# A nanobody and the tryptophan of a tail assembly chaperone

A tryptophan, with its broad, flat ring, sits in a helix of this tail assembly chaperone. Nearby lie a polar loop and more helices bearing leucines and aromatic side chains. Together they form the site for a designed nanobody of 126 residues.

Target sequence: MATTRTSKAAAQAEDAAEEAVDEVWLKLQTENHIPPIVIKAPGHDVLTLVEPTKDQIDAWRNAKDVEAGERALFGDQFDLVHEIFDNKPVHIWENFNVMYLKHMFGTTGDDDLKG

Starting nanobody: DVQLVESGGGLVQAGGSLRLSCAASGFTFDDFDMYWGRQAPGKGREWVSGIDRLTGDTAYASSVKGRFTISRDNAKNTLYLQMNNLKPEDTALYYCVKALPLLSPDSPDLEGLGYWGQGTQVTVSS

The two are predicted to dock like this:
Amino acid sequence: MATTRTSKAAAQAEDAAEEAVDEVWLKLQTENHIPPIVIKAPGHDVLTLVEPTKDQIDAWRNAKDVEAGERALFGDQFDLVHEIFDNKPVHIWENFNVMYLKHMFGTTGDDDLKG
Amino acid sequence: DVQLVESGGGLVQAGGSLRLSCAASGFTFDDFDMYWGRQAPGKGREWVSGIDRLTGDTAYASSVKGRFTISRDNAKNTLYLQMNNLKPEDTALYYCVKALPLLSPDSPDLEGLGYWGQGTQVTVSS
């Protein structure tokens, strides 16, 4: 009786803890979700740029050259980004940079305050 | 390792001049736009001036335009800020800043994302 009650209480506490952890994790994943950027440029595969991970952001901030920073942000899409934009007028590249940064990081002063 | 070492700060009378230098190492200096930022006591960080890596085009905060001149020497991996006609409101810790890839001078609300040096103190007495 005592062993069974102790086991049941422990199981109930474990279930409650698991449920609370799952609920918090789900909330973290879904709140303020940033959808991928999808670009369909004529003559190229579809470019899909997902939200960078924290490790990718850290690598971008600590990049020792431009290529390293771009590879950190774009991941496996890096080659496609340059295939699409390298032979286009430079203002298209500049517009893409602005759009990317606004989409992924916002354009408010919040990032400046973190600075 | 990325390093930005500012120097040239000090105490100066209002109306005076100072020239700040920033020695950069640990990264490809020519690859990055460079900025000067500052932080006055008890205030947030403020963008002061920037210089484009390719064109050398410069930009200035309205509060310093006409008085401050940013320049860079890519051969020496050095960034400069010539500050003339200094005012007490210019008193601040001045930082050399390496831009991040994709950042541009036309995205001022993101300048706080850069890599900031340790700073050099400028104090302007009235």

Numbering is sequential along each chain and follows no antibody scheme. The structures are computed, and every change in binding reflects how a prediction model rates the interface, with nothing measured.

The tryptophan is the target's W60. At the start, the nanobody's CDR3 loop meets it with L100, P101 and L113, while the loop's L102 reaches into a largely hydrophobic patch that includes the target's L73, F74, Y100 and L101. CDR1 lies along the target's K64, D65 and V66.

Each candidate makes one or two swaps in the reference, the best nanobody so far, and is compared with it.

## The polar loop and the W60 helix

The first candidate swaps D to V at position 31, in CDR1, and is predicted to diminish binding. The aspartate rests against the target's V66, so valine might seem a natural partner. With valine, however, there is no reliable pose to inspect. This position may need a polar side chain, and D31 stays.

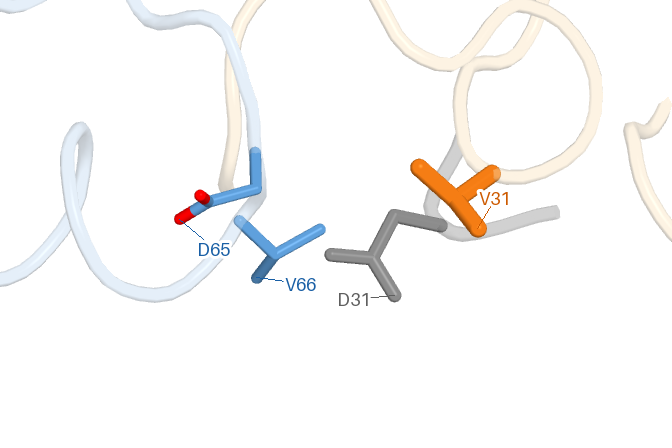
D to V at position 31 beside the target's D65 and V66, with the old side chain gray, the new one orange and target residues blue. Throughout, dashed lines are the polar contacts of just the one model drawn; the discussion ignores those that don't recur across predictions.

Swapping L to M at position 113, in CDR3, leaves predicted affinity about level. Methionine keeps the leucine's contact with the target's W60, reaches F105 as well, and forms a backbone hydrogen bond with R61. Either hydrophobic side chain seems to serve, and the reference keeps leucine.

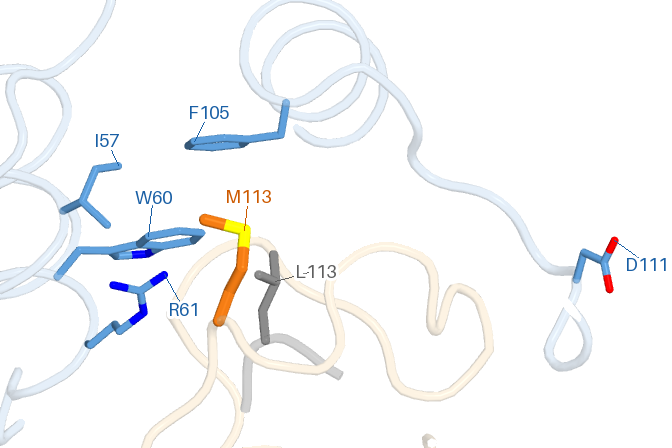
L to M at position 113, with the target's I57, W60, R61, F105 and D111.

With L to Y at position 100, the calculation again has no real preference. Tyrosine leans on the target's W60 and R61 just as leucine does, while the nanobody's L113 loses touch with W60. The ring finds no new partner and is not kept.

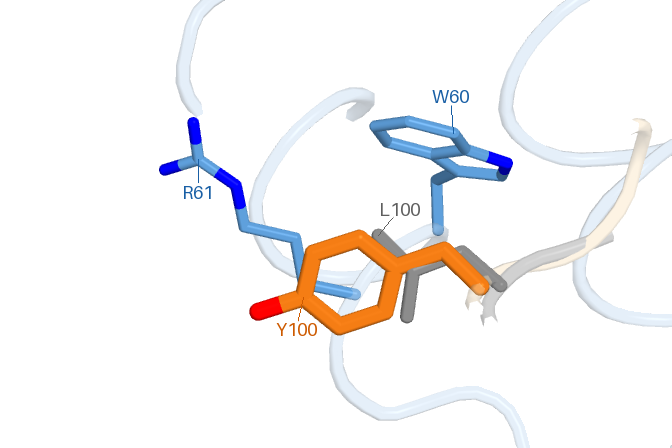
L to Y at position 100, next to the target's W60 and R61.

## The rim of the site

The next candidate pairs T to E at position 28 with D to N at position 109, and the modelled interaction holds steady. Position 28, in CDR1, bonds to the target's K64 backbone to backbone, which glutamate can do as well as threonine. In CDR3, asparagine gives up the aspartate's contact with the target's T107 and its hydrogen bond to the T108 backbone, and the nanobody's L110 leaves the target's L101. Those contacts appear dispensable, though neither swap is adopted.

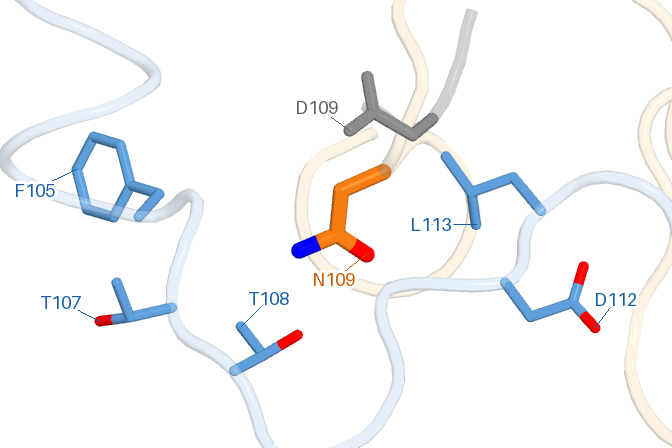
D to N at position 109, with the target's F105, T107, T108, D112 and L113.

G to K at position 26, in CDR1, makes no appreciable difference to predicted binding. Both residues only graze the target's K64. Elsewhere, the nanobody's L110 meets the target's F105 and its Y115 meets N62, but the reference stands.

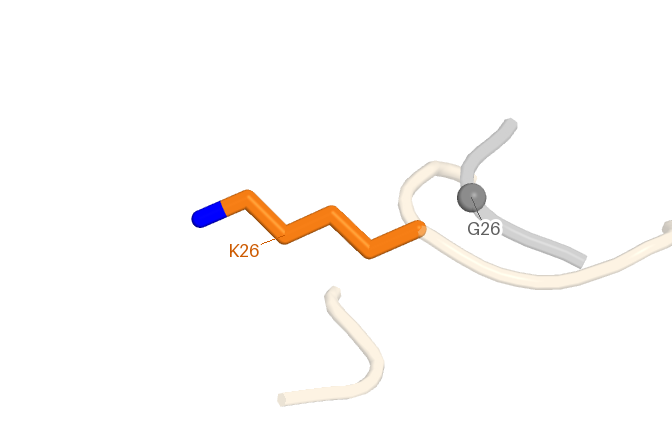
G to K at position 26, with no target residue near enough to draw.

Combining L to F at position 100 with G to Q at position 112 is also neutral in the calculation. Phenylalanine covers the same target residues as leucine, W60 and R61, and glutamine brushes T108 where glycine had no lasting partner. The pose shifts, bringing the nanobody's D31 near the target's like-charged D65 and parting its L113 from W60. Both swaps are left behind.

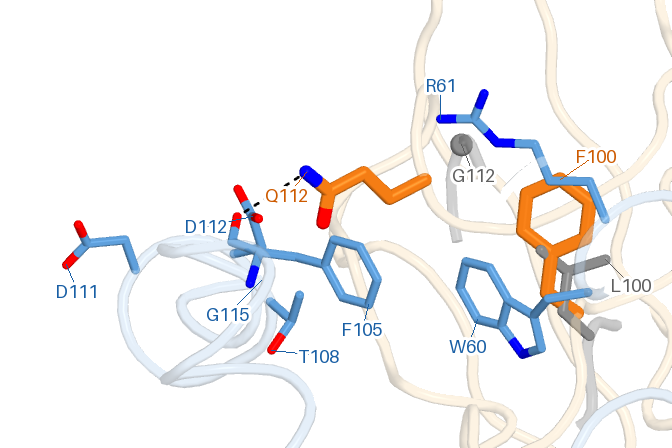
L to F at position 100 and G to Q at position 112, with the target's W60, R61, F105, T108, D111, D112 and G115.

## The hydrophobic face and its CDR1 flank

L to M at position 103, in CDR3, brings a predicted gain. Both side chains lie against the target's L101, so the contacts alone do not explain it. Unbranched, flexible methionine may settle more comfortably on that greasy surface. This candidate becomes the reference.

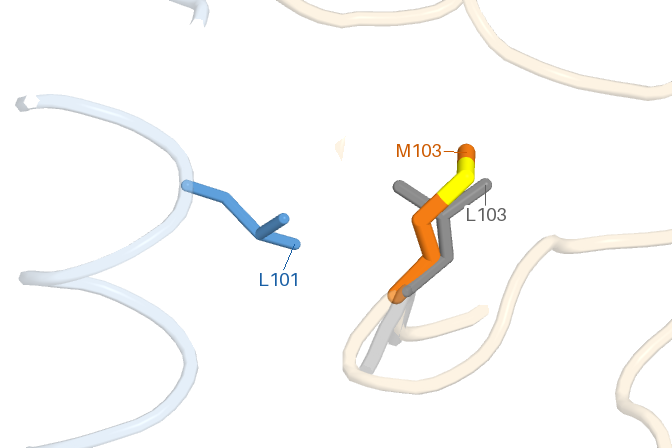
L to M at position 103, against the target's L101.

Next come D to E at position 31 and L to P at position 100, and the modelled interaction gets stronger. Glutamate preserves a hydrogen bond to the target's V66 backbone that aspartate makes in the current reference, and now lies against D65 despite their shared charge. Proline keeps W60, lets go of R61 and may stiffen CDR3.

The nanobody's K98 also gains a hydrogen bond to the target's R61 backbone and its Y115 meets N62, while its L102 loses the target's L73 and W93. Neither swap can be credited alone, and both carry forward.

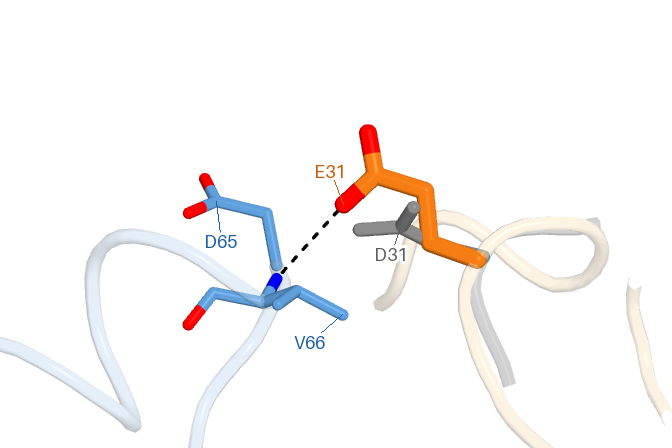
D to E at position 31, beside the target's D65 and V66.

P to I at position 101, together with Y to W at position 115, produces a large predicted loss. Proline nestles among the target's W60, V66 and G69, with a backbone hydrogen bond to W60. Isoleucine keeps those neighbors and adds E70, but the bond disappears, and the nanobody's F32 loses the target's V66. At 115, tryptophan retains the tyrosine's contact with the target's N62 and adds a hydrogen bond to it. Losing the proline's shape is a plausible cause, though the pair leaves that unproven. Both swaps are dropped.

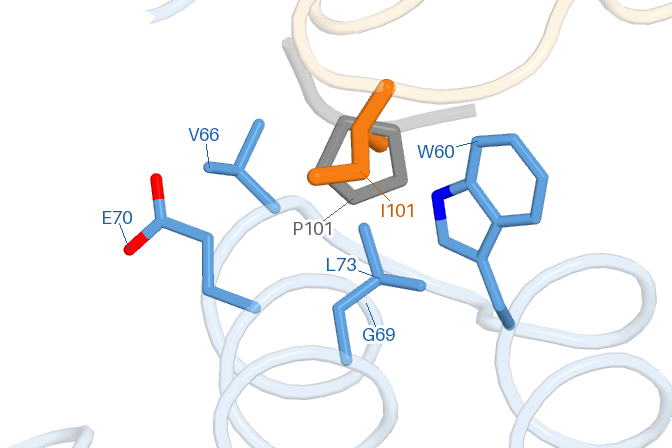
P to I at position 101, among the target's W60, V66, G69, E70 and L73.

A candidate with F to Y at position 32 and D to N at position 109 is strongly disfavored by the calculation. Phenylalanine lies across the target's K64, D65 and V66. Tyrosine forms hydrogen bonds to the backbone of A63, D65 and V66 but gives up K64, and the nanobody's Y115 leaves the target's N62. Position 109 goes from no stable contact to skimming the target's T108 and D110.

Since that asparagine was tolerated in an earlier pair, suspicion falls on tyrosine, whose hydroxyl may be hard to accommodate even with bonding partners available. The reference is unchanged.

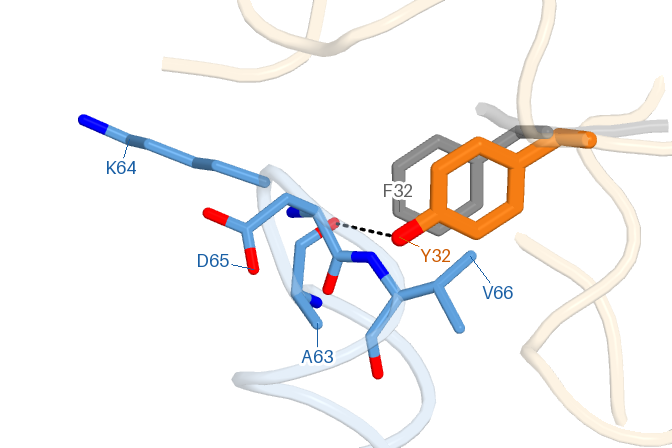
F to Y at position 32, along the target's A63, K64, D65 and V66.

## The outskirts and the base of CDR3

Predicted affinity increases with D to N at position 33, in CDR1, and L to S at position 54, in CDR2. Neither position holds a lasting contact with the target before or after, but the nanobody's M103 now reaches the target's W60. The effect may be indirect, through loop shape or charge, and cannot be assigned to either swap. Both join the reference.

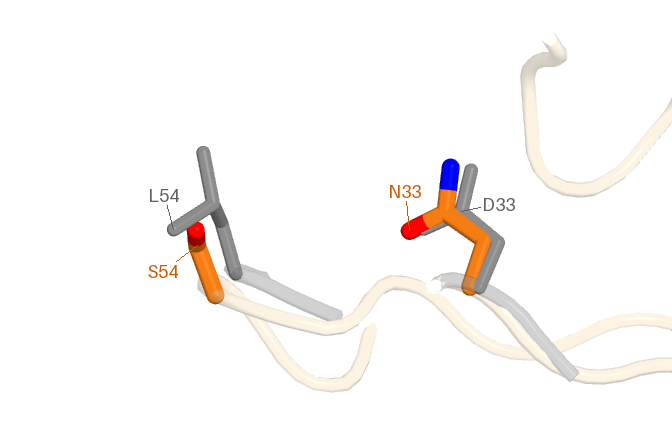
D to N at position 33 and L to S at position 54, with no target residue near enough to draw.

With G to D at position 114, in CDR3, the modelled interaction gets weaker. Glycine hardly reaches the target's R61, whereas aspartate presses against it, an appealing match of charges. The nanobody's P100 meets R61 too, but its L113 loses the target's W60 and F105. Glycine may permit a backbone shape that keeps this leucine seated, and it stays.

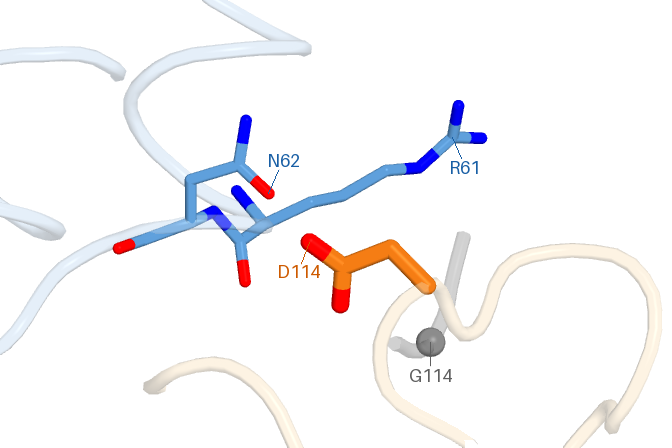
G to D at position 114, near the target's R61 and N62.

Y to F at position 115 yields neither a predicted gain nor a loss. Tyrosine rests on the target's N62, while phenylalanine only skirts R61 and N62. The hydroxyl seems to matter little, and the reference retains tyrosine.

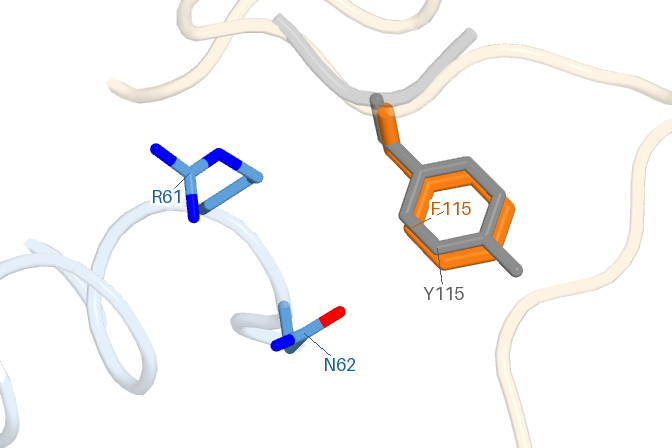
Y to F at position 115, near the target's R61 and N62.

E to I at position 111, in CDR3, is predicted to boost binding. Glutamate has no consistent partner, and isoleucine just grazes the target's L113, while the nanobody's P100 regains the target's R61. Such light contact explains little, though shedding a negative charge could help near the target's acidic tail. The swap enters the reference.

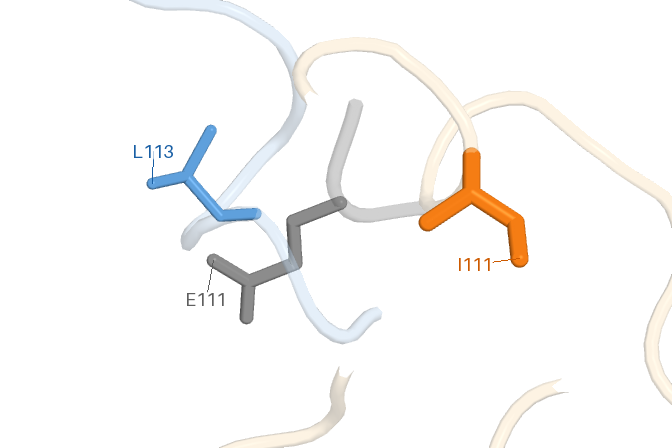
E to I at position 111 near the target's L113, with the old nanobody overlaid on the new pose.

For F to W at position 32 plus D to R at position 109, predicted affinity decreases sharply. Tryptophan keeps the phenylalanine's neighbors on the target and adds A63, while arginine loses the aspartate's faint touch on the target's G109 and L113.

CDR3 loosens too: its L102 leaves the target's E70, its M103 leaves L101, and its L113 loses the backbone bond to R61. A bulkier ring at 32 may displace the nanobody, although arginine could share the blame. Neither swap is kept.

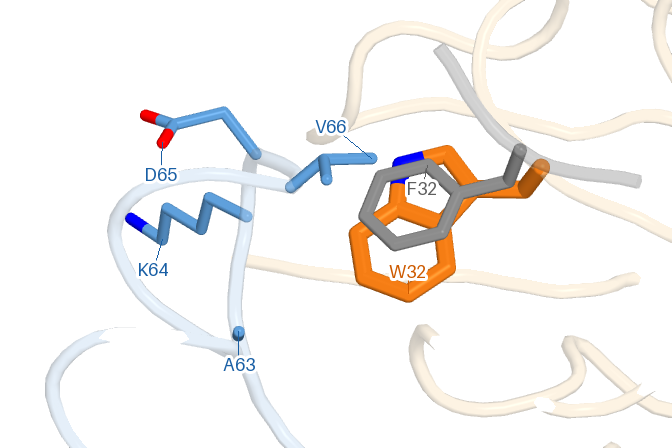
F to W at position 32, along the target's A63, K64, D65 and V66.

## The whole interface

The best design carries E31, N33, S54, P100, M103 and I111. Its interface is confidently modelled, and it shows a large predicted gain over the start.

Final nanobody: DVQLVESGGGLVQAGGSLRLSCAASGFTFDEFNMYWGRQAPGKGREWVSGIDRSTGDTAYASSVKGRFTISRDNAKNTLYLQMNNLKPEDTALYYCVKAPPLMSPDSPDLIGLGYWGQGTQVTVSS

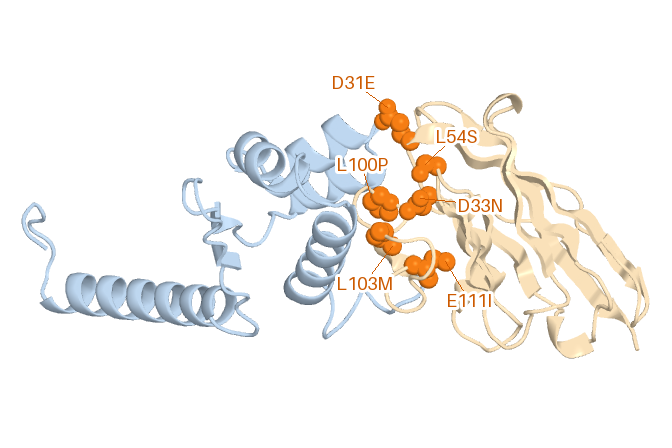
The final complex, with the target pale blue, the nanobody pale orange and the side chains that differ from the start as orange spheres.

The predictions favor covering the target's W60 with nonpolar CDR3 side chains: prolines at 100 and 101, methionine at 103, and leucine or methionine at 113. The nanobody's L102, never varied, occupies the patch formed by the target's F74, Y100 and L101, while its L110 covers L101 and F105.

Along the target's polar loop, they favor phenylalanine at 32 and an acidic residue at 31 that can bond to the V66 backbone. The nanobody's T28 and K98 supply further hydrogen bonds to the target's backbone. Away from the main contacts, the calculation prefers isoleucine at 111 and the pairing of N33 with S54.

Valine at 31 and aspartate at 114 are disfavored. Larger rings at 32 and replacing P101 also look risky, although those swaps appear only in pairs. Throughout, an added contact is no promise of a predicted gain, so check what each swap does to the rest of CDR3.